User: A lone tyrosine sits in a loop beside the hydrophobic helices of this site, on the anti-sigma factor antagonist from Pseudobutyrivibrio. How does the starting antibody Fv meet that surface?

Target: MTINEKIESDKIVLEVEGKIDSMTTPQLQDAILLSLQKMKNLEVDFAGVSYISSAGLRALLMGVKTAQSKQGSMVLLNVAEPVQEIFKMTGFSDIFVIK

Starting Fv: VH: QVQLVQSGPEVKKPGTSMKISCKASGFDFFFGYAQWVRQARGQRLEWIGWIGWKNGYTNYAQKFQERVTITRDMSTSTAYMELSSLRSEDTAVYYCAALEFLEFNWAYWGQGTLVTVSS VL: DIQMTQSPSSLSASVGDRVTITCRASQSDDDDLNWYQQKPGRAPKLLIYADGEKDSGVPSRFSGSGSGTDFTLTISSLQPEDFATYYCQQDEFFTFTFGQGTKLEIK

A model of the two together, with the target as the first chain:
Amino acid sequence: MTINEKIESDKIVLEVEGKIDSMTTPQLQDAILLSLQKMKNLEVDFAGVSYISSAGLRALLMGVKTAQSKQGSMVLLNVAEPVQEIFKMTGFSDIFVIK
Amino acid sequence: QVQLVQSGPEVKKPGTSMKISCKASGFDFFFGYAQWVRQARGQRLEWIGWIGWKNGYTNYAQKFQERVTITRDMSTSTAYMELSSLRSEDTAVYYCAALEFLEFNWAYWGQGTLVTVSS
Amino acid sequence: DIQMTQSPSSLSASVGDRVTITCRASQSDDDDLNWYQQKPGRAPKLLIYADGEKDSGVPSRFSGSGSGTDFTLTISSLQPEDFATYYCQQDEFFTFTFGQGTKLEIK
């Protein structure tokens, strides 16, 4: 899994490529938390993401909670239909901001 | 502390339906699922399906898709599993299980409900 | 569909023995593998999740390892209370598959 960071004036964008599973989730969680130490607004670009496991959903939720605690935001971009269906099935589409 | 208490054992005739319940307490229903699993004597555990407590979304194993209905009632914190067109091979112990949010594991199980299908 | 095959189907061992139970998936798993202990007349109990993480209160003698298609549950020093059937379970796209079980008998 690769994660590219882009720093903008009021937010960070993380471009994620690959599967988000129990083996790759620690890398994603670390990137999210580090980004939220730098800025309160985070976008996570899912254009390269084909799958997300339970571990990955947990990491995204912790990111949402962390951003909210700093009165910022975490937004998911370019989420493919199979991943959107996982969010719907698991109830996370009510929690994640998806654009 | 999470507790799952299931309804009592049932004896059913082939061709009828059964509906069993699972009452949950101490559970974070916002991010939780009620799952159903069965085990016939001497057989493996067999996943049937789950329902999201908050959103009511269901996902069923293909084997059961045409015969199973899983529901929940948030006012009573109770999940239900109904299986129709019963056959003798449906004789099993039926378990409900719950995943507490952030653990993403089946850490909490009901005591099991024996359903016997015989003529 | 992924099929899970456990080996052995039954095992007899003495207290203090090191026991290894294997679980093989029919194709590579991109998601988590879990291990459960089940005693007669009781519901399963989670032991190991996320390919190797122990559930709270699980004795240190239990460990899980493996990746891809091959996974193991190890009991480093078998205790009398470890008599049970052990199941592996795989999650794929939030659909679940259990292995057929391994019955562990204490001599």
């Amino acid at each position: 899994m690769t994660i590219n960071e882009k720093i903008e004036s009021d937010k960070i964008v993380l471009e994620v490529e690959g599967k988000i599973d129990s083996m790759t989730t620690p890398q994603l969680q670390d990137a999210i938390l580090l980004s939220l130490q730098k800025m309160k607004n985070l976008e996570v670009d899912f254009a390269g993401v084909s799958y997300i496991s339970s571990a990955g959903l947990r990491a995204l939720l912790m990111g949402v909670k962390t951003a909210q605690s700093k009165q910022g935001s975490m937004v998911l971009l370019n989420v493919a239909e199979p991943v959107q269906e996982i969010f719907k099935m698991t109830g996370f589409s009510d929690i994640f901001v998806i654009k | 502390q999470v507790q799952l208490v299931q309804s009592g054992p049932e004896v059913k005739k082939p061709g009828t339906s059964m509906k069993i319940s699972c009452k949950a307490s101490g559970f974070d229903f916002f991010f939780g699922y009620a799952q159903w699993v069965r085990q016939a004597r001497g057989q493996r555990l067999e996943w049937i399906g789950w329902i999201g407590w908050k959103n009511g979304y269901t996902n069923y194993a293909q084997k059961f898709q045409e015969r199973v209905t899983i529901t929940r009632d948030m006012s009573t914190s109770t999940a239900y599993m109904e299986l129709s067109s019963l056959r003798s091979e449906d004789t099993a112990v039926y378990y409900c299980a719950a995943l507490e949010f952030l653990e993403f594991n089946w850490a909490y199980w009901g005591q099991g409900t024996l359903v016997t299908v015989s003529s | 569909d992924i099929q899970m095959t456990q080996s052995p189907s039954s095992l007899s061992a003495s207290v203090g023995d090191r026991v290894t139970i294997t679980c093989r998936a029919s194709q590579s798993d991109d998601d988590d593998l879990n291990w459960y202990q089940q005693k007669p007349g009781r519901a399963p109990k989670l032991l190991i999740y996320a390919d190797g993480e122990k559930d709270s209160g699980v004795p240190s003698r239990f460990s899980g390892s493996g990746s891809g298609t091959d996974f193991t549950l190890t009991i480093s020093s078998l205790q009398p209370e470890d008599f049970a059937t052990y199941y592996c379970q795989q999650d794929e796209f939030f659909t679940f598959t259990f292995g057929q079980g391994t019955k562990l008998e204490i001599k």

Model: All structures and binding outcomes here are computed predictions, not measurements. H: and L: mark the heavy and light chains, each numbered sequentially, and target residues have no prefix.

L:F93 lies against that tyrosine, Y51. H:F104 in CDR-H3 covers S54, L57, R58 and F92, while L:F94 in CDR-L3 covers S54, L57, I86 and T90. Light-chain aspartates meet K19 and S22. This design is the first baseline.

User: What does H:F30->L + L:D31->Y + L:D91->S do?

Model: It is predicted to impair binding. CDR-H1 loses the ring resting on I95, and the light chain loses two carboxylates, one grazing S54. The variant has no reliable pose, so its contacts are unknown.

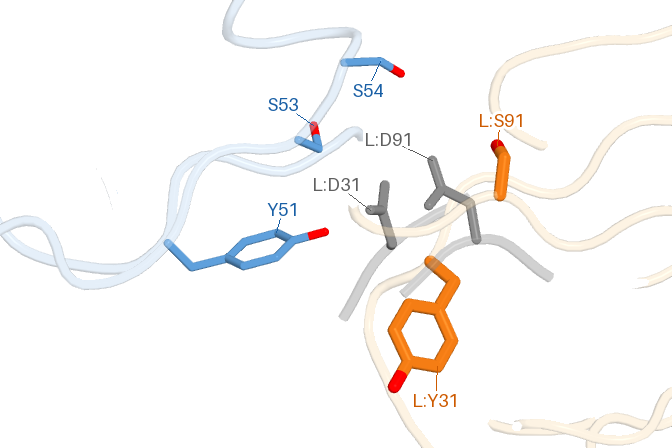
L:D31->Y + L:D91->S near Y51, S53 and S54, with old side chains gray, new ones orange and target residues blue. Each close-up shows one of several predicted models, with close polar atoms joined by dashes; the discussion ignores those that don't recur across predictions.

User: And H:N55->Q + H:F101->Y + L:D91->N?

Model: The modelled interaction gets weaker. In CDR-H2, H:N55 hydrogen-bonds to the K88 backbone, a spacing that glutamine may overshoot, and H:F101 packs against F92, where a hydroxyl may not fit. With the new pose uncertain, both ideas are inferences.

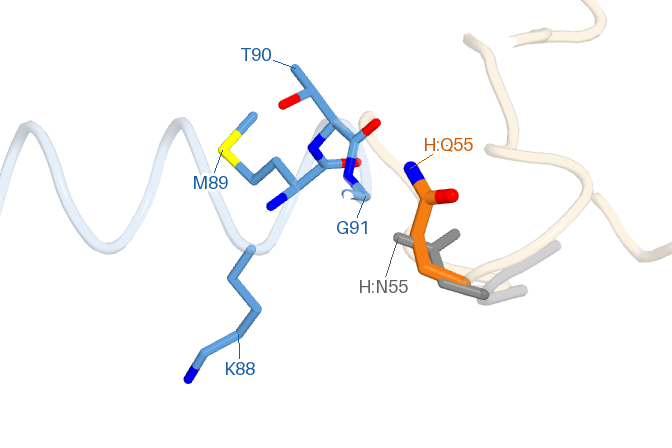
H:N55->Q beside K88, M89, T90 and G91, overlaid on the baseline pose.

User: What about H:N55->D + H:F101->L + L:F94->G?

Model: This is expected to hurt badly. Glycine removes the whole side chain covering L57 and I86, plausibly leaving a cavity. The partners of K88 and F92 change too, and no dependable pose separates the effects.

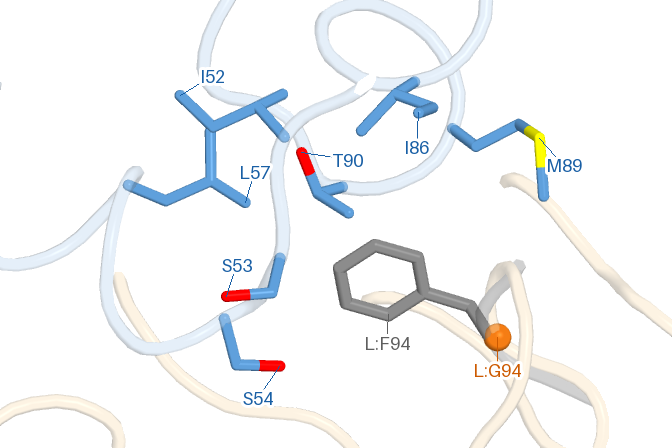
L:F94->G among S54, L57, I86 and T90, overlaid on the baseline pose.

User: How does H:Y57->W + H:F104->I + L:D30->E fare?

Model: Predicted binding is impaired. Tryptophan lacks the hydroxyl that H:Y57 offers E85, isoleucine is smaller than the ring spanning L57 and F92, and glutamate lengthens the acid paired with K19. Where they settle is unresolved.

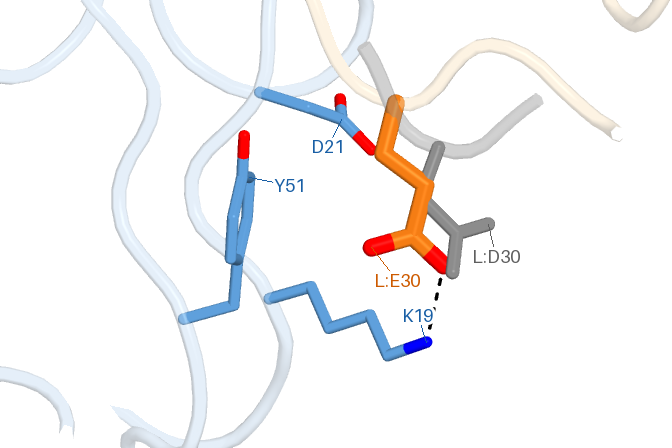
L:D30->E with K19, D21 and Y51.

User: And H:L102->F + L:D31->I + L:F94->I?

Model: Together they weaken the modelled interaction. The leucine against L61 grows bulkier, and a branched side chain may cover L57 and I86 less well than the flat L:F94, though no trustworthy pose confirms that.

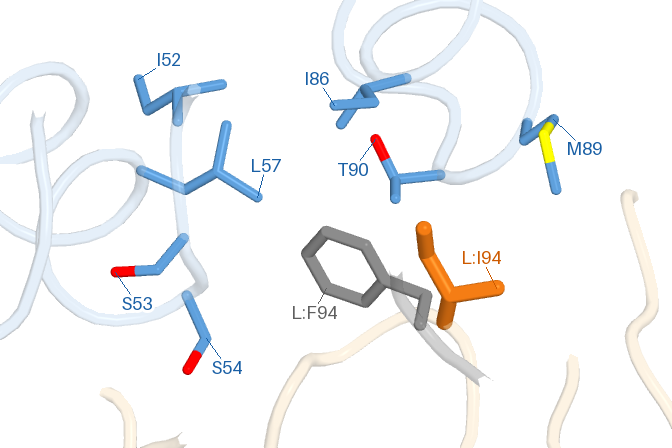
L:F94->I among S54, L57, I86 and T90.

User: What happens with H:F101->S + H:F104->Y?

Model: The pair is expected to hurt. Both CDR-H3 phenylalanines touch F92 in the baseline, and neither replacement keeps a consistent contact. This largely hydrophobic patch may be a poor place to bury hydroxyls.

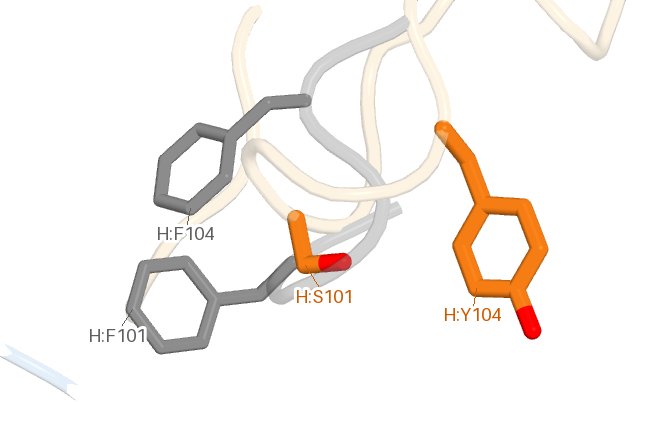
H:F101->S + H:F104->Y, with the old binder overlaid on the new pose.

User: And H:F30->W + H:W50->L?

Model: Predicted binding is about unchanged, so the baseline stays. H:W30 brushes Q68 instead of resting on I95, and H:L50 lacks the tryptophan's contact with M89. The pose shifts, losing hydrogen bonds to S22 and K88. New ones to the G91 and M89 backbones, plus H:F31 against K65, may compensate.

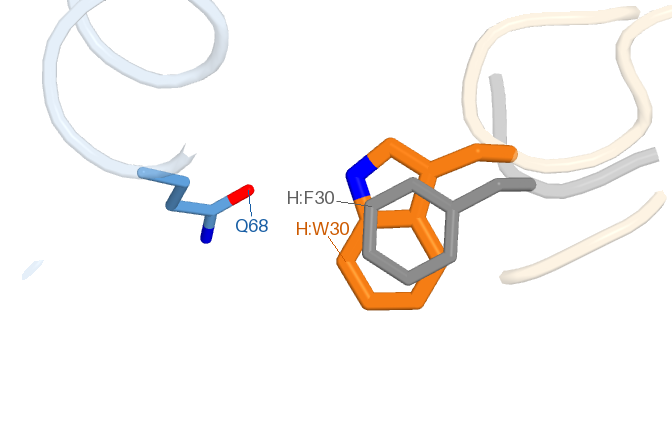
H:F30->W near Q68, with the old binder overlaid on the new pose.

User: What about H:F104->R + L:F94->I?

Model: It is predicted to impair binding. Both rings against L57 go, and one position becomes charged beside R58. Repulsion and lost packing are plausible causes, but the variant cannot be placed reliably.

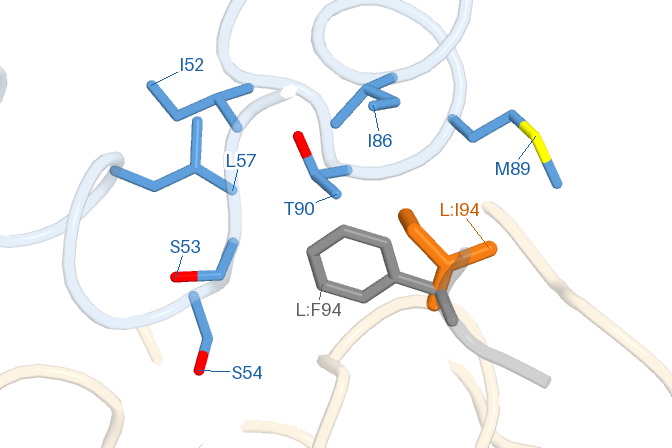
L:F94->I with L57, I86, M89 and T90.

User: And H:N55->Y + H:Y57->K + L:D51->K?

Model: The modelled interaction weakens. The original residues hydrogen-bond to the K88 backbone, E85 and S22, respectively. A lysine could in principle pair with E85, but there is no clear pose to show it.

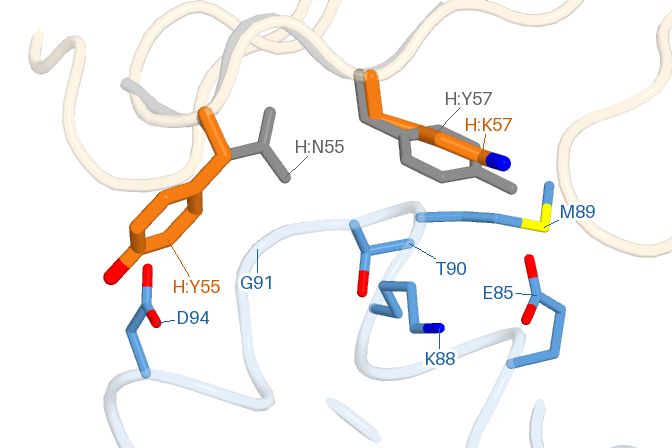
H:N55->Y + H:Y57->K near E85, K88 and M89, overlaid on the baseline pose.

User: How about H:Y33->M + H:F104->W + L:F93->Y?

Model: This is predicted to improve binding and becomes the baseline. H:W104 keeps the phenylalanine's packing and adds a hydrogen bond to S54, as an indole NH can. L:Y93 stays on Y51 and also reaches I86, while H:M33 gives up the tyrosine's contact with T90. The gains presumably outweigh that loss, though no substitution can be credited alone.

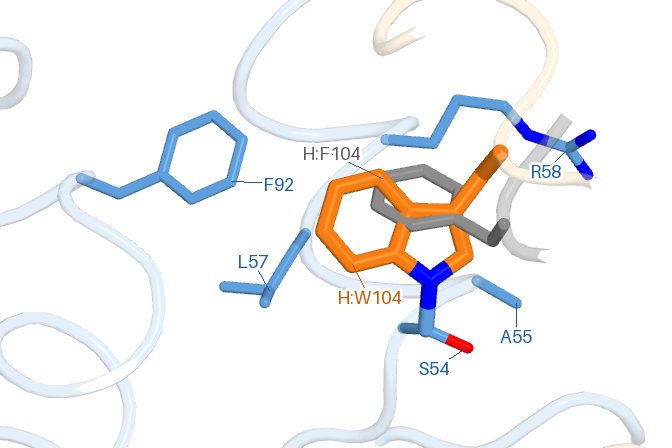
H:F104->W among S54, A55, L57, R58 and F92.

User: What does H:N55->S + L:Y93->T + L:F94->Y do?

Model: The modelled interaction gets much weaker. Serine may be too short for the bonds H:N55 now makes to the K88 and M89 backbones. Threonine removes the ring on Y51 and I86, and L:Y94 brings a hydroxyl to a mostly nonpolar patch. The resulting pose is uncertain.

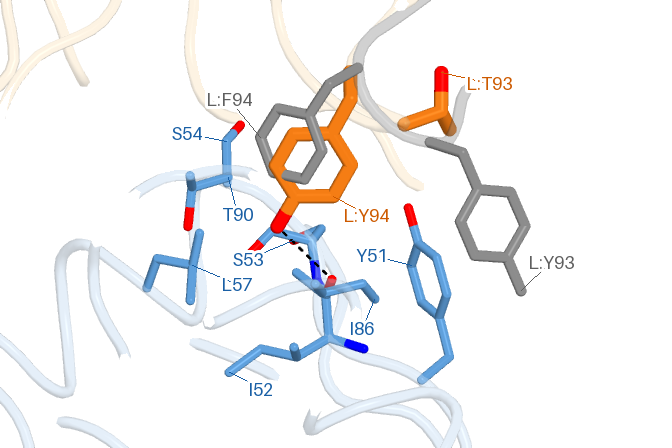
L:Y93->T + L:F94->Y near Y51, L57, I86 and T90.

User: And H:Y57->W + H:F101->N + L:Y49->E?

Model: That is expected to hurt severely. The ring on M89 grows, H:F101, now against L61, turns polar, and a framework tyrosine grazing R58 turns acidic. Lost hydrophobic contact may contribute, but no firm pose supports an explanation.

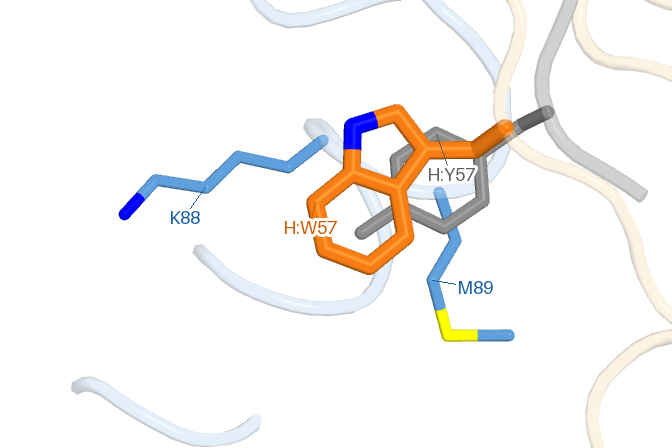
H:Y57->W beside K88 and M89.

User: What about H:G52->N + L:D31->Q?

Model: The modelled interaction gets stronger, and both substitutions carry forward. Where glycine has no stable contact, H:N52 hydrogen-bonds to the M89 and T90 backbones, although H:N55 loses its bond to M89. L:Q31 trades a hydrogen bond with Y51 for packing. H:M33 and H:F101 also settle against T90, and L:D32 bonds to the S22 backbone. The added backbone bonding may explain the gain.

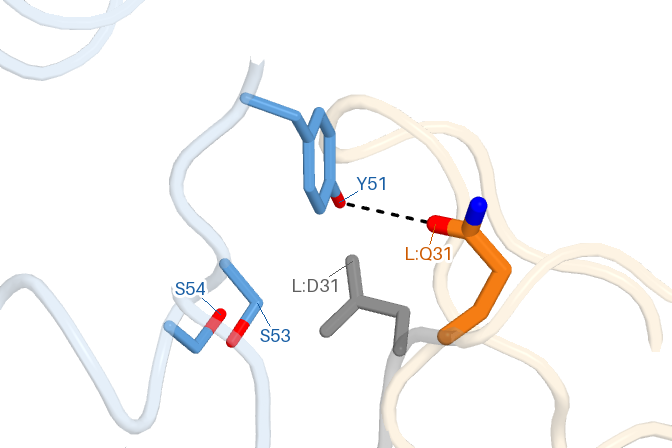
L:D31->Q with Y51, S53 and S54.

User: And H:F31->Y + H:L102->E + L:Q31->K?

Model: The set is expected to help, and it joins the baseline. H:E102 forms a salt bridge with K65, which leucine only skims, and L:K31 leaves Y51 and bonds to S22 through its own backbone. H:Y31 loses the packing on F92 and I95, but H:F101 moves from T90 to L61 and I95, perhaps filling in. H:W104 reaches T90 as H:M33 withdraws, and L:Y49 loses a hydrogen bond to R58.

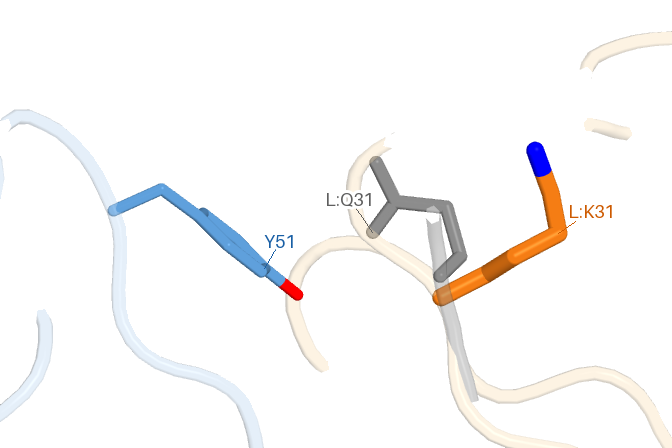
L:Q31->K beside Y51.

User: How does H:M33->F + H:Y57->K + L:D91->Y fare?

Model: It is predicted to impair binding greatly. H:F33 gains packing on T90, but H:K57 loses the tyrosine's bond to E85 and scarcely reaches M89. L:Y91 presses against S54 instead of bonding to it, and L:D32 gains a bond to S54 while losing those to S22. The new packing apparently cannot replace the lost polar contacts.

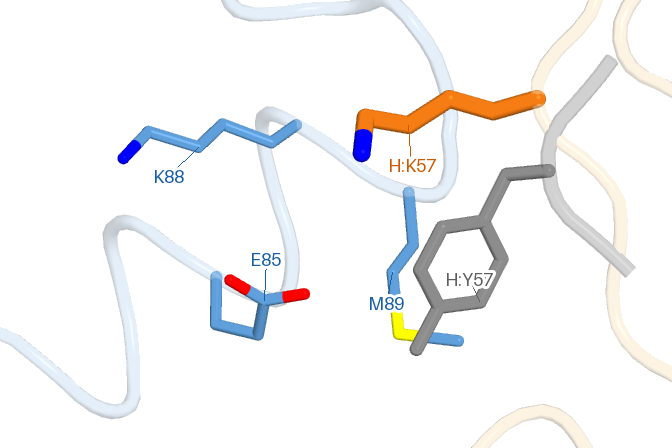
H:Y57->K with E85, K88 and M89.

User: And H:K54->H + L:E53->Q?

Model: The modelled interaction holds about level, and neither is kept. The salt bridge to D94 becomes a hydrogen bond, while L:Q53 sits more closely against R58. New packing on A55 and P26 may offset lost bonds to E85 and S22.

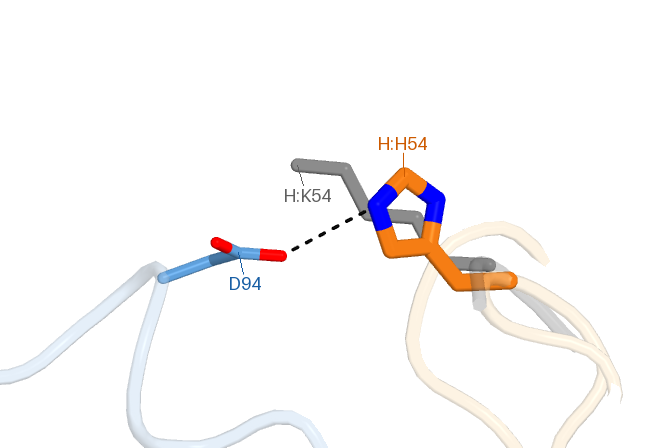
H:K54->H beside D94.

User: What happens with L:D32->S + L:D51->L + L:E53->D?

Model: Predicted binding is sharply impaired. L:D32 in CDR-L1 ties together S22, S53 and the backbones of S54 and A55, whereas serine bonds only to S54. Leucine cannot keep the L:D51 bond to S22, and CDR-H3 loses packing on L57 and L61. A new salt bridge from L:D53 to R58 seems too little to compensate.

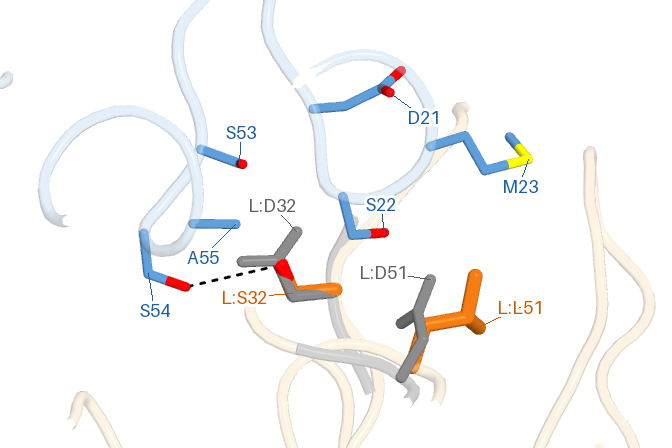
L:D32->S + L:D51->L near S22, M23, S53, S54 and A55.

User: And H:M33->L + L:D91->N + L:E92->Y?

Model: The modelled interaction becomes far weaker. L:Y92 gains packing on Y51, but L:N91 loses the hydrogen bond to S54 and H:L33 makes no lasting contact. H:F101 also slips from L61 and I95 to T90, and L:D30 stops packing against K19, so the cost may be spread across the interface.

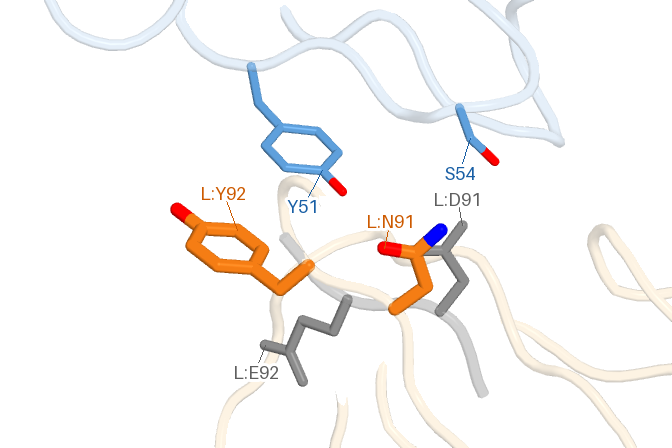
L:D91->N + L:E92->Y with Y51 and S54.

User: Which design is best overall?

Model: The one carrying H:F31->Y + H:Y33->M + H:G52->N + H:L102->E + H:F104->W + L:D31->K + L:F93->Y. Its predicted binding is far better than the starting design's, with moderate confidence in the modelled interface.

Final Fv: VH: QVQLVQSGPEVKKPGTSMKISCKASGFDFFYGMAQWVRQARGQRLEWIGWINWKNGYTNYAQKFQERVTITRDMSTSTAYMELSSLRSEDTAVYYCAALEFEEWNWAYWGQGTLVTVSS VL: DIQMTQSPSSLSASVGDRVTITCRASQSDDKDLNWYQQKPGRAPKLLIYADGEKDSGVPSRFSGSGSGTDFTLTISSLQPEDFATYYCQQDEYFTFTFGQGTKLEIK

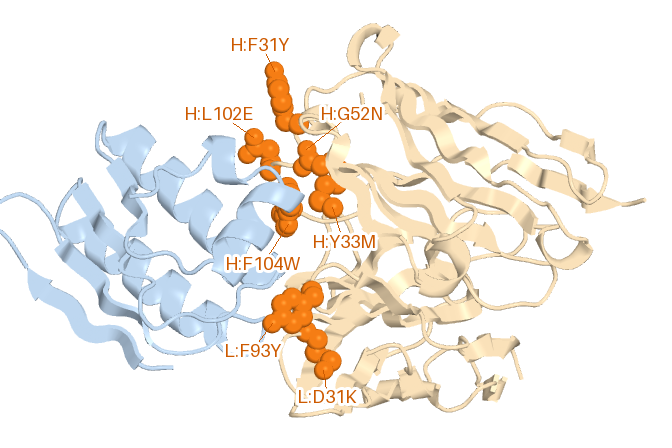
The final complex, with the target pale blue, the binder pale orange and side chains that differ from the start as orange spheres.

User: What does this target want from a binder?

Model: The predictions favor an aromatic core: H:W104 and L:F94 over S54, L57 and T90, H:F101 on L61 and I95, and L:Y93 on Y51 and I86. Around it they favor short hydrogen-bonding side chains, with L:D32, L:D51 and L:D91 at the serines S22, S53 and S54, and H:N52 and H:N55 at the T90 and K88 backbones. H:Y57 supplies both a ring for M89 and a hydroxyl for E85. At the rim, opposite charges pair H:E102 with K65, L:D29 and L:D30 with K19, and H:K54 with D94, where histidine also seems tolerated.

Every substitution comes with others, so the lessons for single positions are inferences. With that caveat, the predictions argue against shrinking the rings at H:101, H:104 and L:94 or giving those positions hydroxyls or charge, and against trading the serine-bonding aspartates for extra packing or a peripheral salt bridge.